The target is the ribosomal processing cysteine protease Prp from a Bacillota bacterium.

Target sequence: MITVSVKRDQDKRVASFSVSGHSGFAERGQDIVCAGVSAVVQTTILGLQDVLAIDCSGSQRDGQIVCSLPILEPGLRLKADILVETMLLGLTAIASSYAEYIQVLDLKEV

Starting nanobody, numbered sequentially rather than by an antibody scheme: QVQLVESGGGLVQAGGSLRLSCAASGSSISDYNMGWYRQAPGKQREVVATSTRAGYAIYADSVKGRFTISRDNDKNTVDLQMNNLKPEDTADYYCRAALIFSEELSKAYWGQGTQVTVSS

Backbone model:
Amino acid sequence: MITVSVKRDQDKRVASFSVSGHSGFAERGQDIVCAGVSAVVQTTILGLQDVLAIDCSGSQRDGQIVCSLPILEPGLRLKADILVETMLLGLTAIASSYAEYIQVLDLKEV
Amino acid sequence: QVQLVESGGGLVQAGGSLRLSCAASGSSISDYNMGWYRQAPGKQREVVATSTRAGYAIYADSVKGRFTISRDNDKNTVDLQMNNLKPEDTADYYCRAALIFSEELSKAYWGQGTQVTVSS
């Protein structure tokens, strides 16, 4: 199962996210769930780093991605939030279609 | 692994211009987001301009319209043209290369810096 974990700041904006695990849908190279999740997440990181020039911290290794957003000026933060919230909508749509293979954990403060 | 050497710093009067150059070796800058940062005495290091690998140029609000970043992948250089300089632009200027899609997302390499002093 792929686990997507989201941490939000006190303003309920995404501060960091992580993606870990394996879907178990099919063997490596044939796993459309893993391919879809990877495409959505990696495209978002490209947008943050290569389009917005945001200096994200974290790591990406076999089976795990961790990305933390630095402190950003309000205008740039708005653009980053659009990318990350769109990523989460995409991952949630995949999870609704493949619930046995991916879960999204987005624990918001009460 | 990339190594970065800045040049072109110096003393200039307000309203003047300087061109900083960053020469890279050991790797092609085409694989990196390249940037210029600055640090004034007693302040935190701040981004001035970034030339992303995807071809976007992004500027801090304080330098928009005055500074221009340019990258030359063939010469392996990143330059910062600084026009209409102000005393508040006085700082150490650093070249930075950030590798994308590495195991560490924020893995960056820094030059030694070049001093810019703008007199009023």

All structures and outcomes here are computed predictions, and none comes from an experiment.

What does Phe101Met do in the binder's CDR3, where the phenylalanine rests against the target's Leu46? Predicted affinity is essentially unchanged, so the starting design remains the current lead. Methionine reaches the same leucine, which suggests that this contact does not need an aromatic ring.

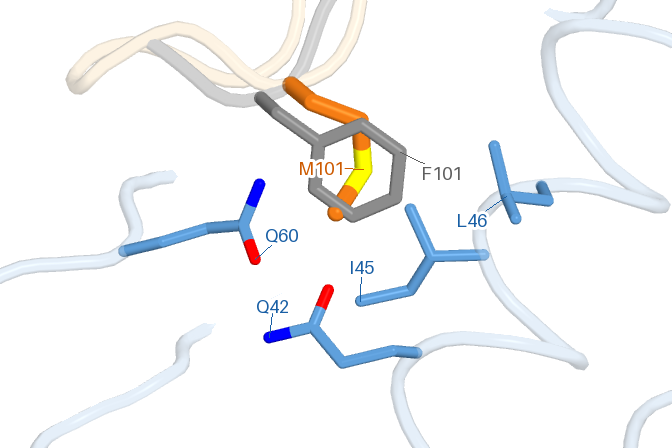
Phe101Met, with the old side chain in gray, the new one in orange, and target residues Gln42, Ile45, Leu46 and Gln60 in blue. In every panel, a dashed line is a polar contact in that particular model; a bond that most other predictions lack is treated as absent in the text.

How does Ile58Val fare, shortening a CDR2 side chain that touches the target's Ala53? The mutation is expected to enhance affinity, and this candidate becomes the current lead. Valine keeps the Ala53 contact with one carbon fewer. It may fit more comfortably, though the contacts alone do not explain the gain.

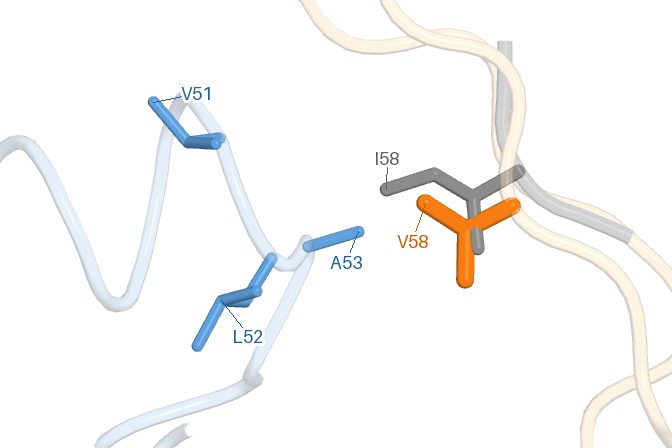
Ile58Val beside target residues Val51, Leu52 and Ala53.

What about Thr52Lys? This CDR2 threonine hydrogen bonds to the backbone of the target's Asp50 and sits against both Asp50 and Ala53. The modelled interaction gets much weaker, and the candidate has no reliable placement on the target. Lysine might seem a natural partner for aspartate, but it is probably too long to reproduce threonine's close backbone bond.

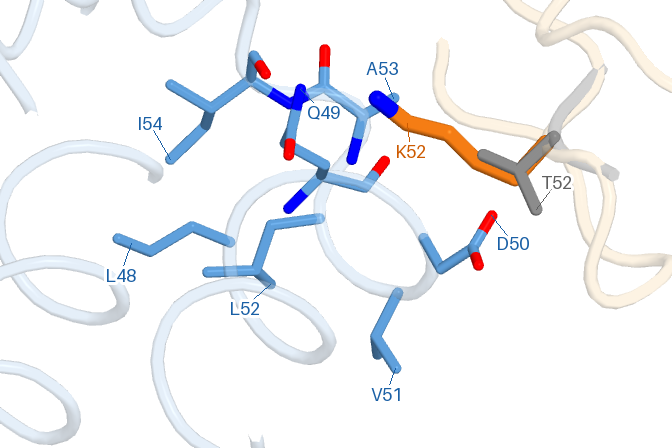
Thr52Lys overlaid on the earlier pose, near target residues Gln49, Asp50 and Ala53.

Does Ile100Val matter, at a CDR3 position that leans on the target's Gln49? The predicted effect is neutral, and the current lead keeps isoleucine. Valine still meets Gln49, so the extra carbon appears dispensable. Elsewhere, binder Arg53 settles against target Asp50 and binder Asp61 gains a backbone hydrogen bond with target Glu73, without a net benefit.

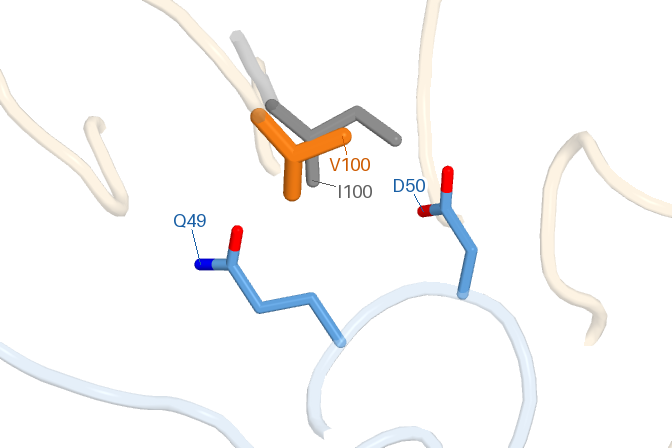
Ile100Val next to target residues Gln49 and Asp50.

What happens with Tyr56Phe/Ile100Leu/Phe101Val, which changes the binder residues touching the target's Val51, Gln49 and Leu46, respectively? The predicted effect is strongly negative, and the binding arrangement becomes uncertain. Losing the tyrosine hydroxyl in CDR2 or reshaping the two CDR3 side chains could be responsible, but their effects cannot be separated.

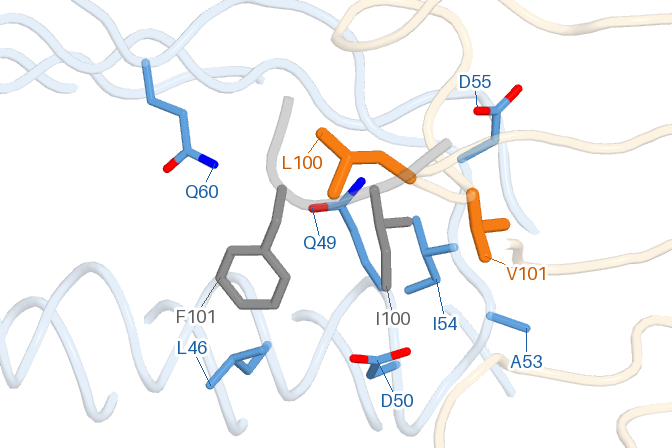
Ile100Leu and Phe101Val superimposed on the earlier pose, with target residues including Leu46, Gln49 and Asp50.

How does the interface respond to Leu105His? This CDR3 leucine nestles against target residues Ser57 through Gln60 and Cys67, with backbone hydrogen bonds to Gln49 and Gly58. The mutation is expected to reduce affinity and is not kept. No dependable structure emerges, but a flat, more polar ring plausibly suits this niche less well than a branched hydrocarbon.

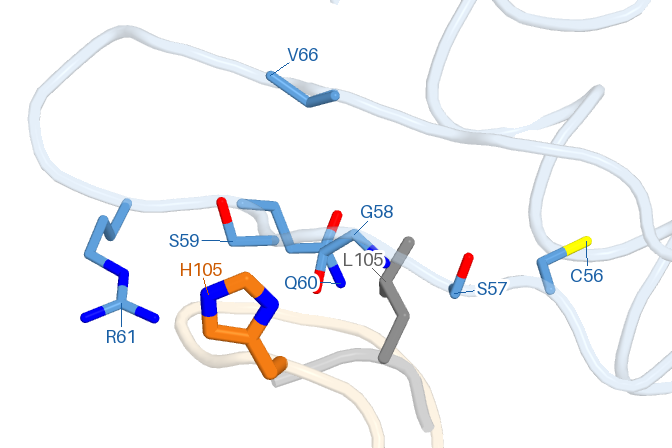
Leu105His placed on the earlier pose, alongside target residues Cys56 through Arg61 and Val66.

What does Thr52Arg do to the CDR2 site that contacts the target's Ala53 and bonds to its Asp50 backbone? Predicted affinity falls steeply, so threonine stays. The complex cannot be modelled with confidence. As with lysine, the likely problem is a long side chain in a short space, which a nearby opposite charge does not offset.

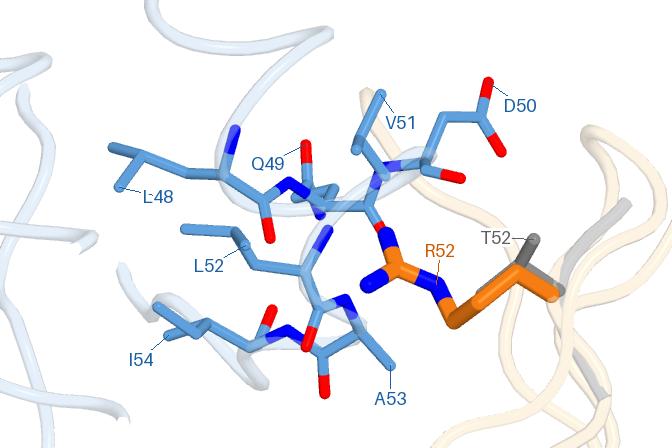
Thr52Arg overlaid on the earlier pose, against target residues Leu48 through Ile54.

What if Phe101Gly removes the CDR3 side chain that rests on the target's Leu46? The modelled interaction gets stronger, and the mutation joins the current lead. Glycine only grazes target Gln60. Binder Arg53 and Val58 gain contacts with target Asp50 and Leu52, respectively, while binder Glu103 loses its contact with target Arg61. Since methionine is neutral here, the Leu46 contact may be worth less than the backbone freedom that glycine gives the loop.

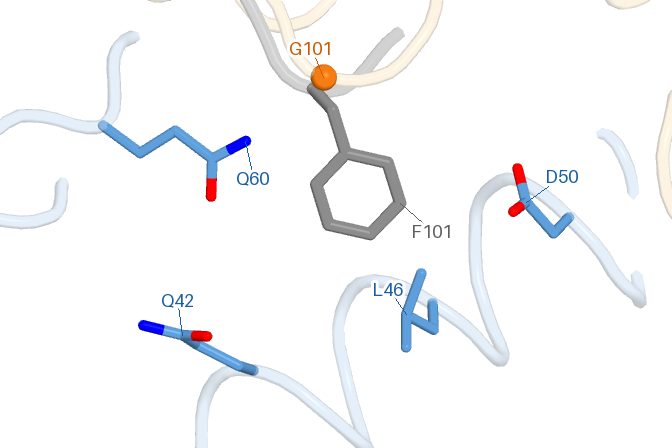
Phe101Gly among target residues Gln42, Leu46, Asp50 and Gln60.

Does Ala57Ile make a difference, at a CDR2 position with no consistent target contact? The predicted effect is positive, and the mutation is carried forward. Isoleucine makes no lasting contact either, so the interface offers no direct explanation. One possibility is that its branched side chain steadies the local backbone.

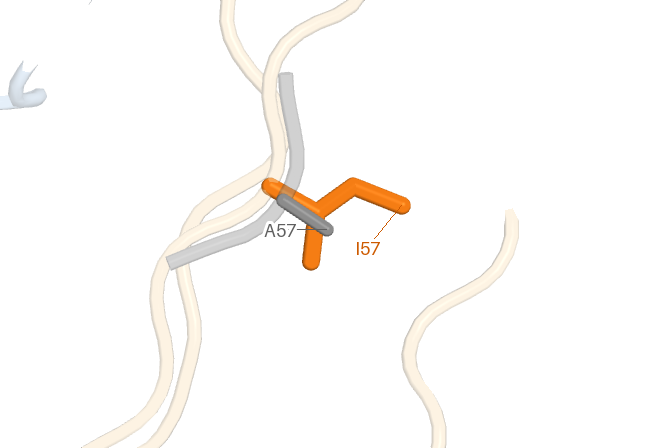
Ala57Ile in the binder, with no target residue close enough to draw.

How does CDR3 take to Ile100Phe/Glu103Gly/Leu105Ile? In the current lead, Ile100 touches target Gln49, while Glu103 pairs backbones with target Gln60 and again meets Arg61. Leu105 lies against target Gly58 through Gln60 and Cys67, with backbone bonds to Gln49 and Gly58.

The combination is expected to reduce affinity greatly and is set aside. Phe100 retains the Gln49 contact, but Gly103 only brushes Gln60, and Ile105 shifts toward target Cys56 through Gly58. The backbone bonds at both 103 and 105 disappear, suggesting that the loop slips along the target strand, though no single mutation can be blamed.

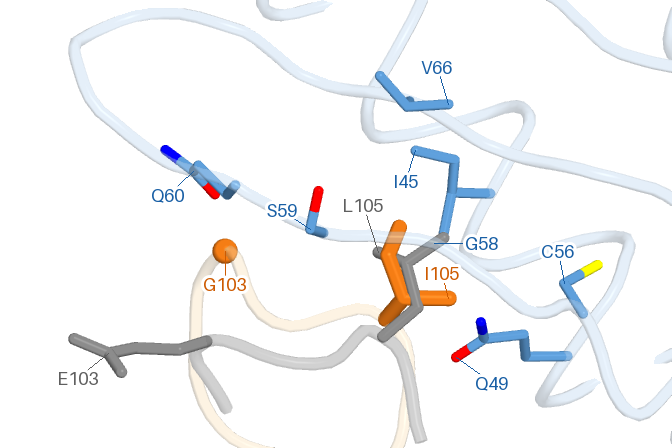
Leu105Ile and Glu103Gly with target residues including Gln49, Cys56, Gly58 and Gln60.

What comes of Thr52Lys/Tyr56Leu/Leu105Ile? The two CDR2 residues cover the target's Asp50, Val51 and Ala53, and the CDR3 leucine holds the region around its Gly58. The modelled interaction becomes far weaker, with no convincing bound arrangement. Thr52Lys is strongly unfavorable alone in an earlier candidate and could suffice here, leaving the other mutations' contributions unknown.

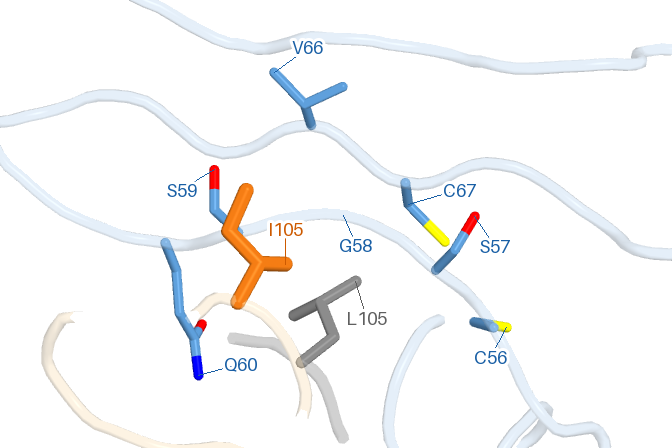
Leu105Ile superimposed on the earlier pose, near target residues Cys56 through Gln60, Val66 and Cys67.

What is the effect of Asp31His/Ala54Leu/Ala108Gly? Ala54 in CDR2 just reaches the target's Asp50, while Asp31 in CDR1 and Ala108 in CDR3 have no regular partner on the target. The trio is expected to enhance affinity, and all three mutations enter the current lead.

Leu54 now lies against Asp50, whereas His31 and Gly108 still make no steady contact. Binder Asn33 gains a hydrogen bond to Asp50, binder Asp61 meets target Glu73 and forms a backbone hydrogen bond with it, and binder Val58 loses touch with target Leu52. Fuller coverage of Asp50 is a plausible reason for the gain, but leucine is never tested alone.

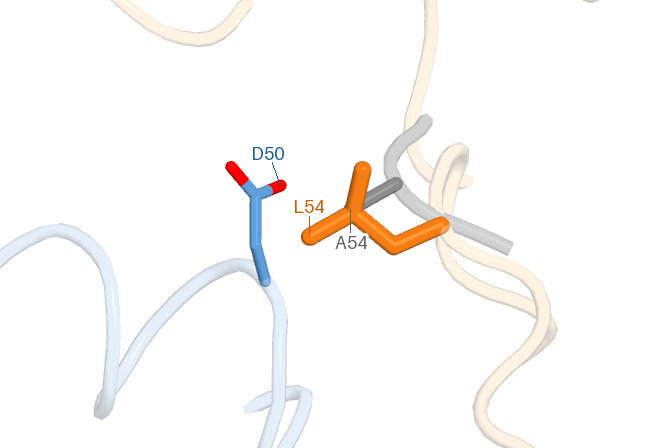
Ala54Leu beside the target's Asp50.

How does Tyr56Met play out, replacing the CDR2 ring that sits on the target's Val51? The predicted effect is large and negative, so tyrosine is retained. The candidate's position on the target is unresolved. A flexible methionine may be unable to supply the broad, rigid surface of tyrosine, and it also lacks the hydroxyl.

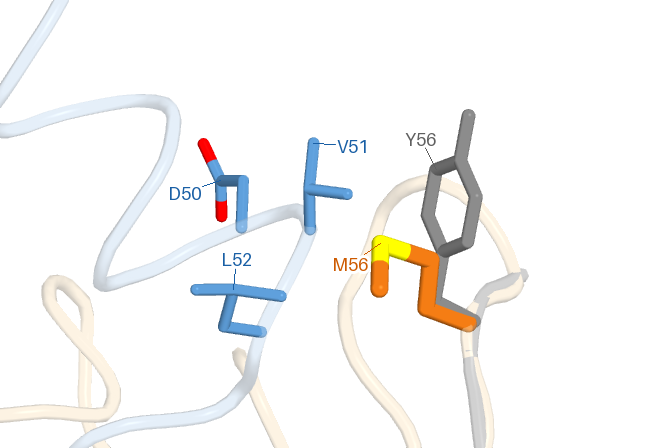
Tyr56Met placed on the earlier pose, by target residues Asp50, Val51 and Leu52.

Does Lys107Ser matter, given that this CDR3 lysine has no persistent target contact? It is expected to reduce affinity sharply and is not adopted. No trustworthy pose is found, and no lost contact accounts for the drop. Lysine might support the loop's shape or offer longer-range attraction to the target's Asp55.

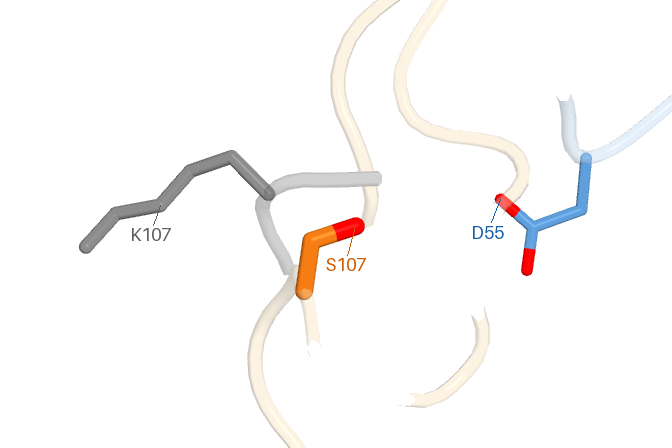
Lys107Ser overlaid on the earlier pose, with the target's Asp55.

What about Thr52Phe, which puts an uncharged ring where the binder's threonine meets target Asp50 and Ala53? The modelled interaction gets much weaker, and the binding geometry is again in doubt. Phenylalanine is bulky and cannot make a side-chain hydrogen bond to the Asp50 backbone. Together with lysine and arginine, it points to size and the lost hydroxyl, more than charge, as the likely problem.

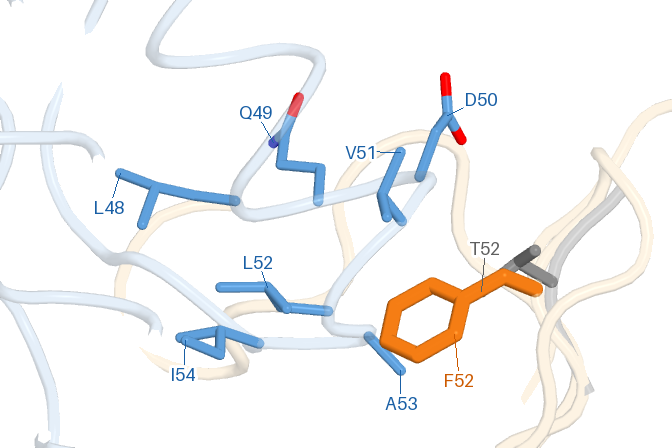
Thr52Phe superimposed on the earlier pose, near target residues Gln49, Asp50 and Ala53.

What follows from Arg96Asn, at the CDR3 residue that forms a salt bridge with the target's Asp55? The predicted effect is strongly negative, and arginine stays. Although the new contacts cannot be read reliably, asparagine is shorter and neutral, so loss of the charge pair is the likely cause.

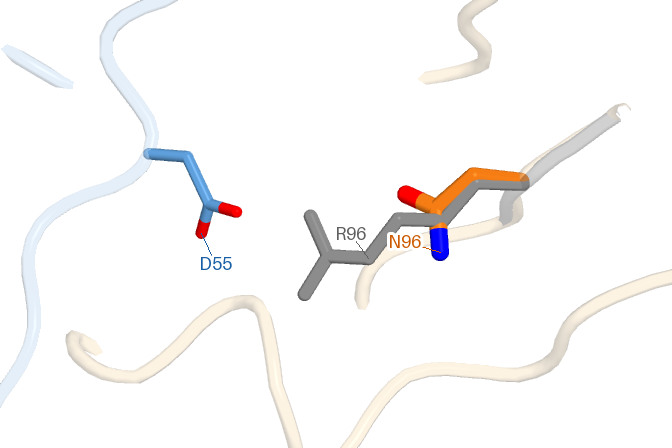
Arg96Asn placed on the earlier pose, with the target's Asp55.

How does Leu105Ser fare? The binder's leucine now contacts target Cys56 through Gln60 and Cys67, and pairs its backbone with Gly58. The mutation is expected to reduce affinity by a wide margin, leaving the current lead in place. No well-defined complex results. Small, polar serine probably leaves the niche unfilled, and the histidine result likewise suggests a need for leucine's shape and nonpolar character.

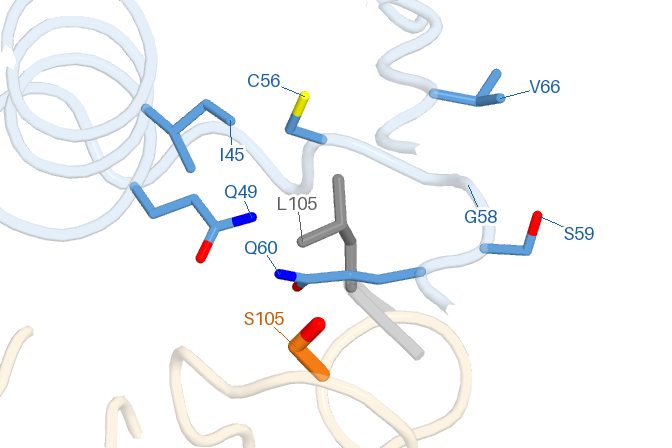
Leu105Ser among target residues including Gln49, Cys56, Gly58 and Gln60.

The best design overall carries Asp31His/Ala54Leu/Ala57Ile/Ile58Val/Phe101Gly/Ala108Gly. Its predicted binding is far stronger than that of the starting nanobody, and its interface is modelled with confidence.

Final sequence: QVQLVESGGGLVQAGGSLRLSCAASGSSISHYNMGWYRQAPGKQREVVATSTRLGYIVYADSVKGRFTISRDNDKNTVDLQMNNLKPEDTADYYCRAALIGSEELSKGYWGQGTQVTVSS

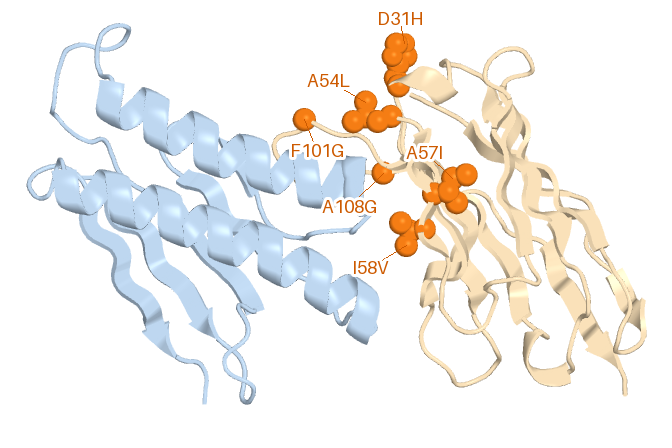
The whole final complex, with the target in pale blue, the binder in pale orange, and side chains that differ from the start as orange spheres.

The predictions favor a binder that holds two neighboring parts of Prp. The first is the helix end and loop from the target's Gln49 to Asp55. Here the binder does best with a small hydrogen-bonding threonine at 52, tyrosine at 56 against Val51, a compact valine at 58 against Ala53, and a positively charged arginine at 96 opposite Asp55. Binder Asn33, Arg53 and Leu54 surround target Asp50 with a hydrogen bond, a salt bridge and nonpolar contact.

The second is the loop and strand from the target's Cys56 to Arg61. Here the models favor a nonpolar leucine at binder position 105, with backbone hydrogen bonds from Glu103 and Leu105. They also prefer glycine at binder position 101, isoleucine at 57 and lysine at 107, although these touch the target little if at all. The changes they count against are long or bulky residues at 52, polar replacements at 105, giving up Tyr56, and removing the positive side chains at 96 or 107.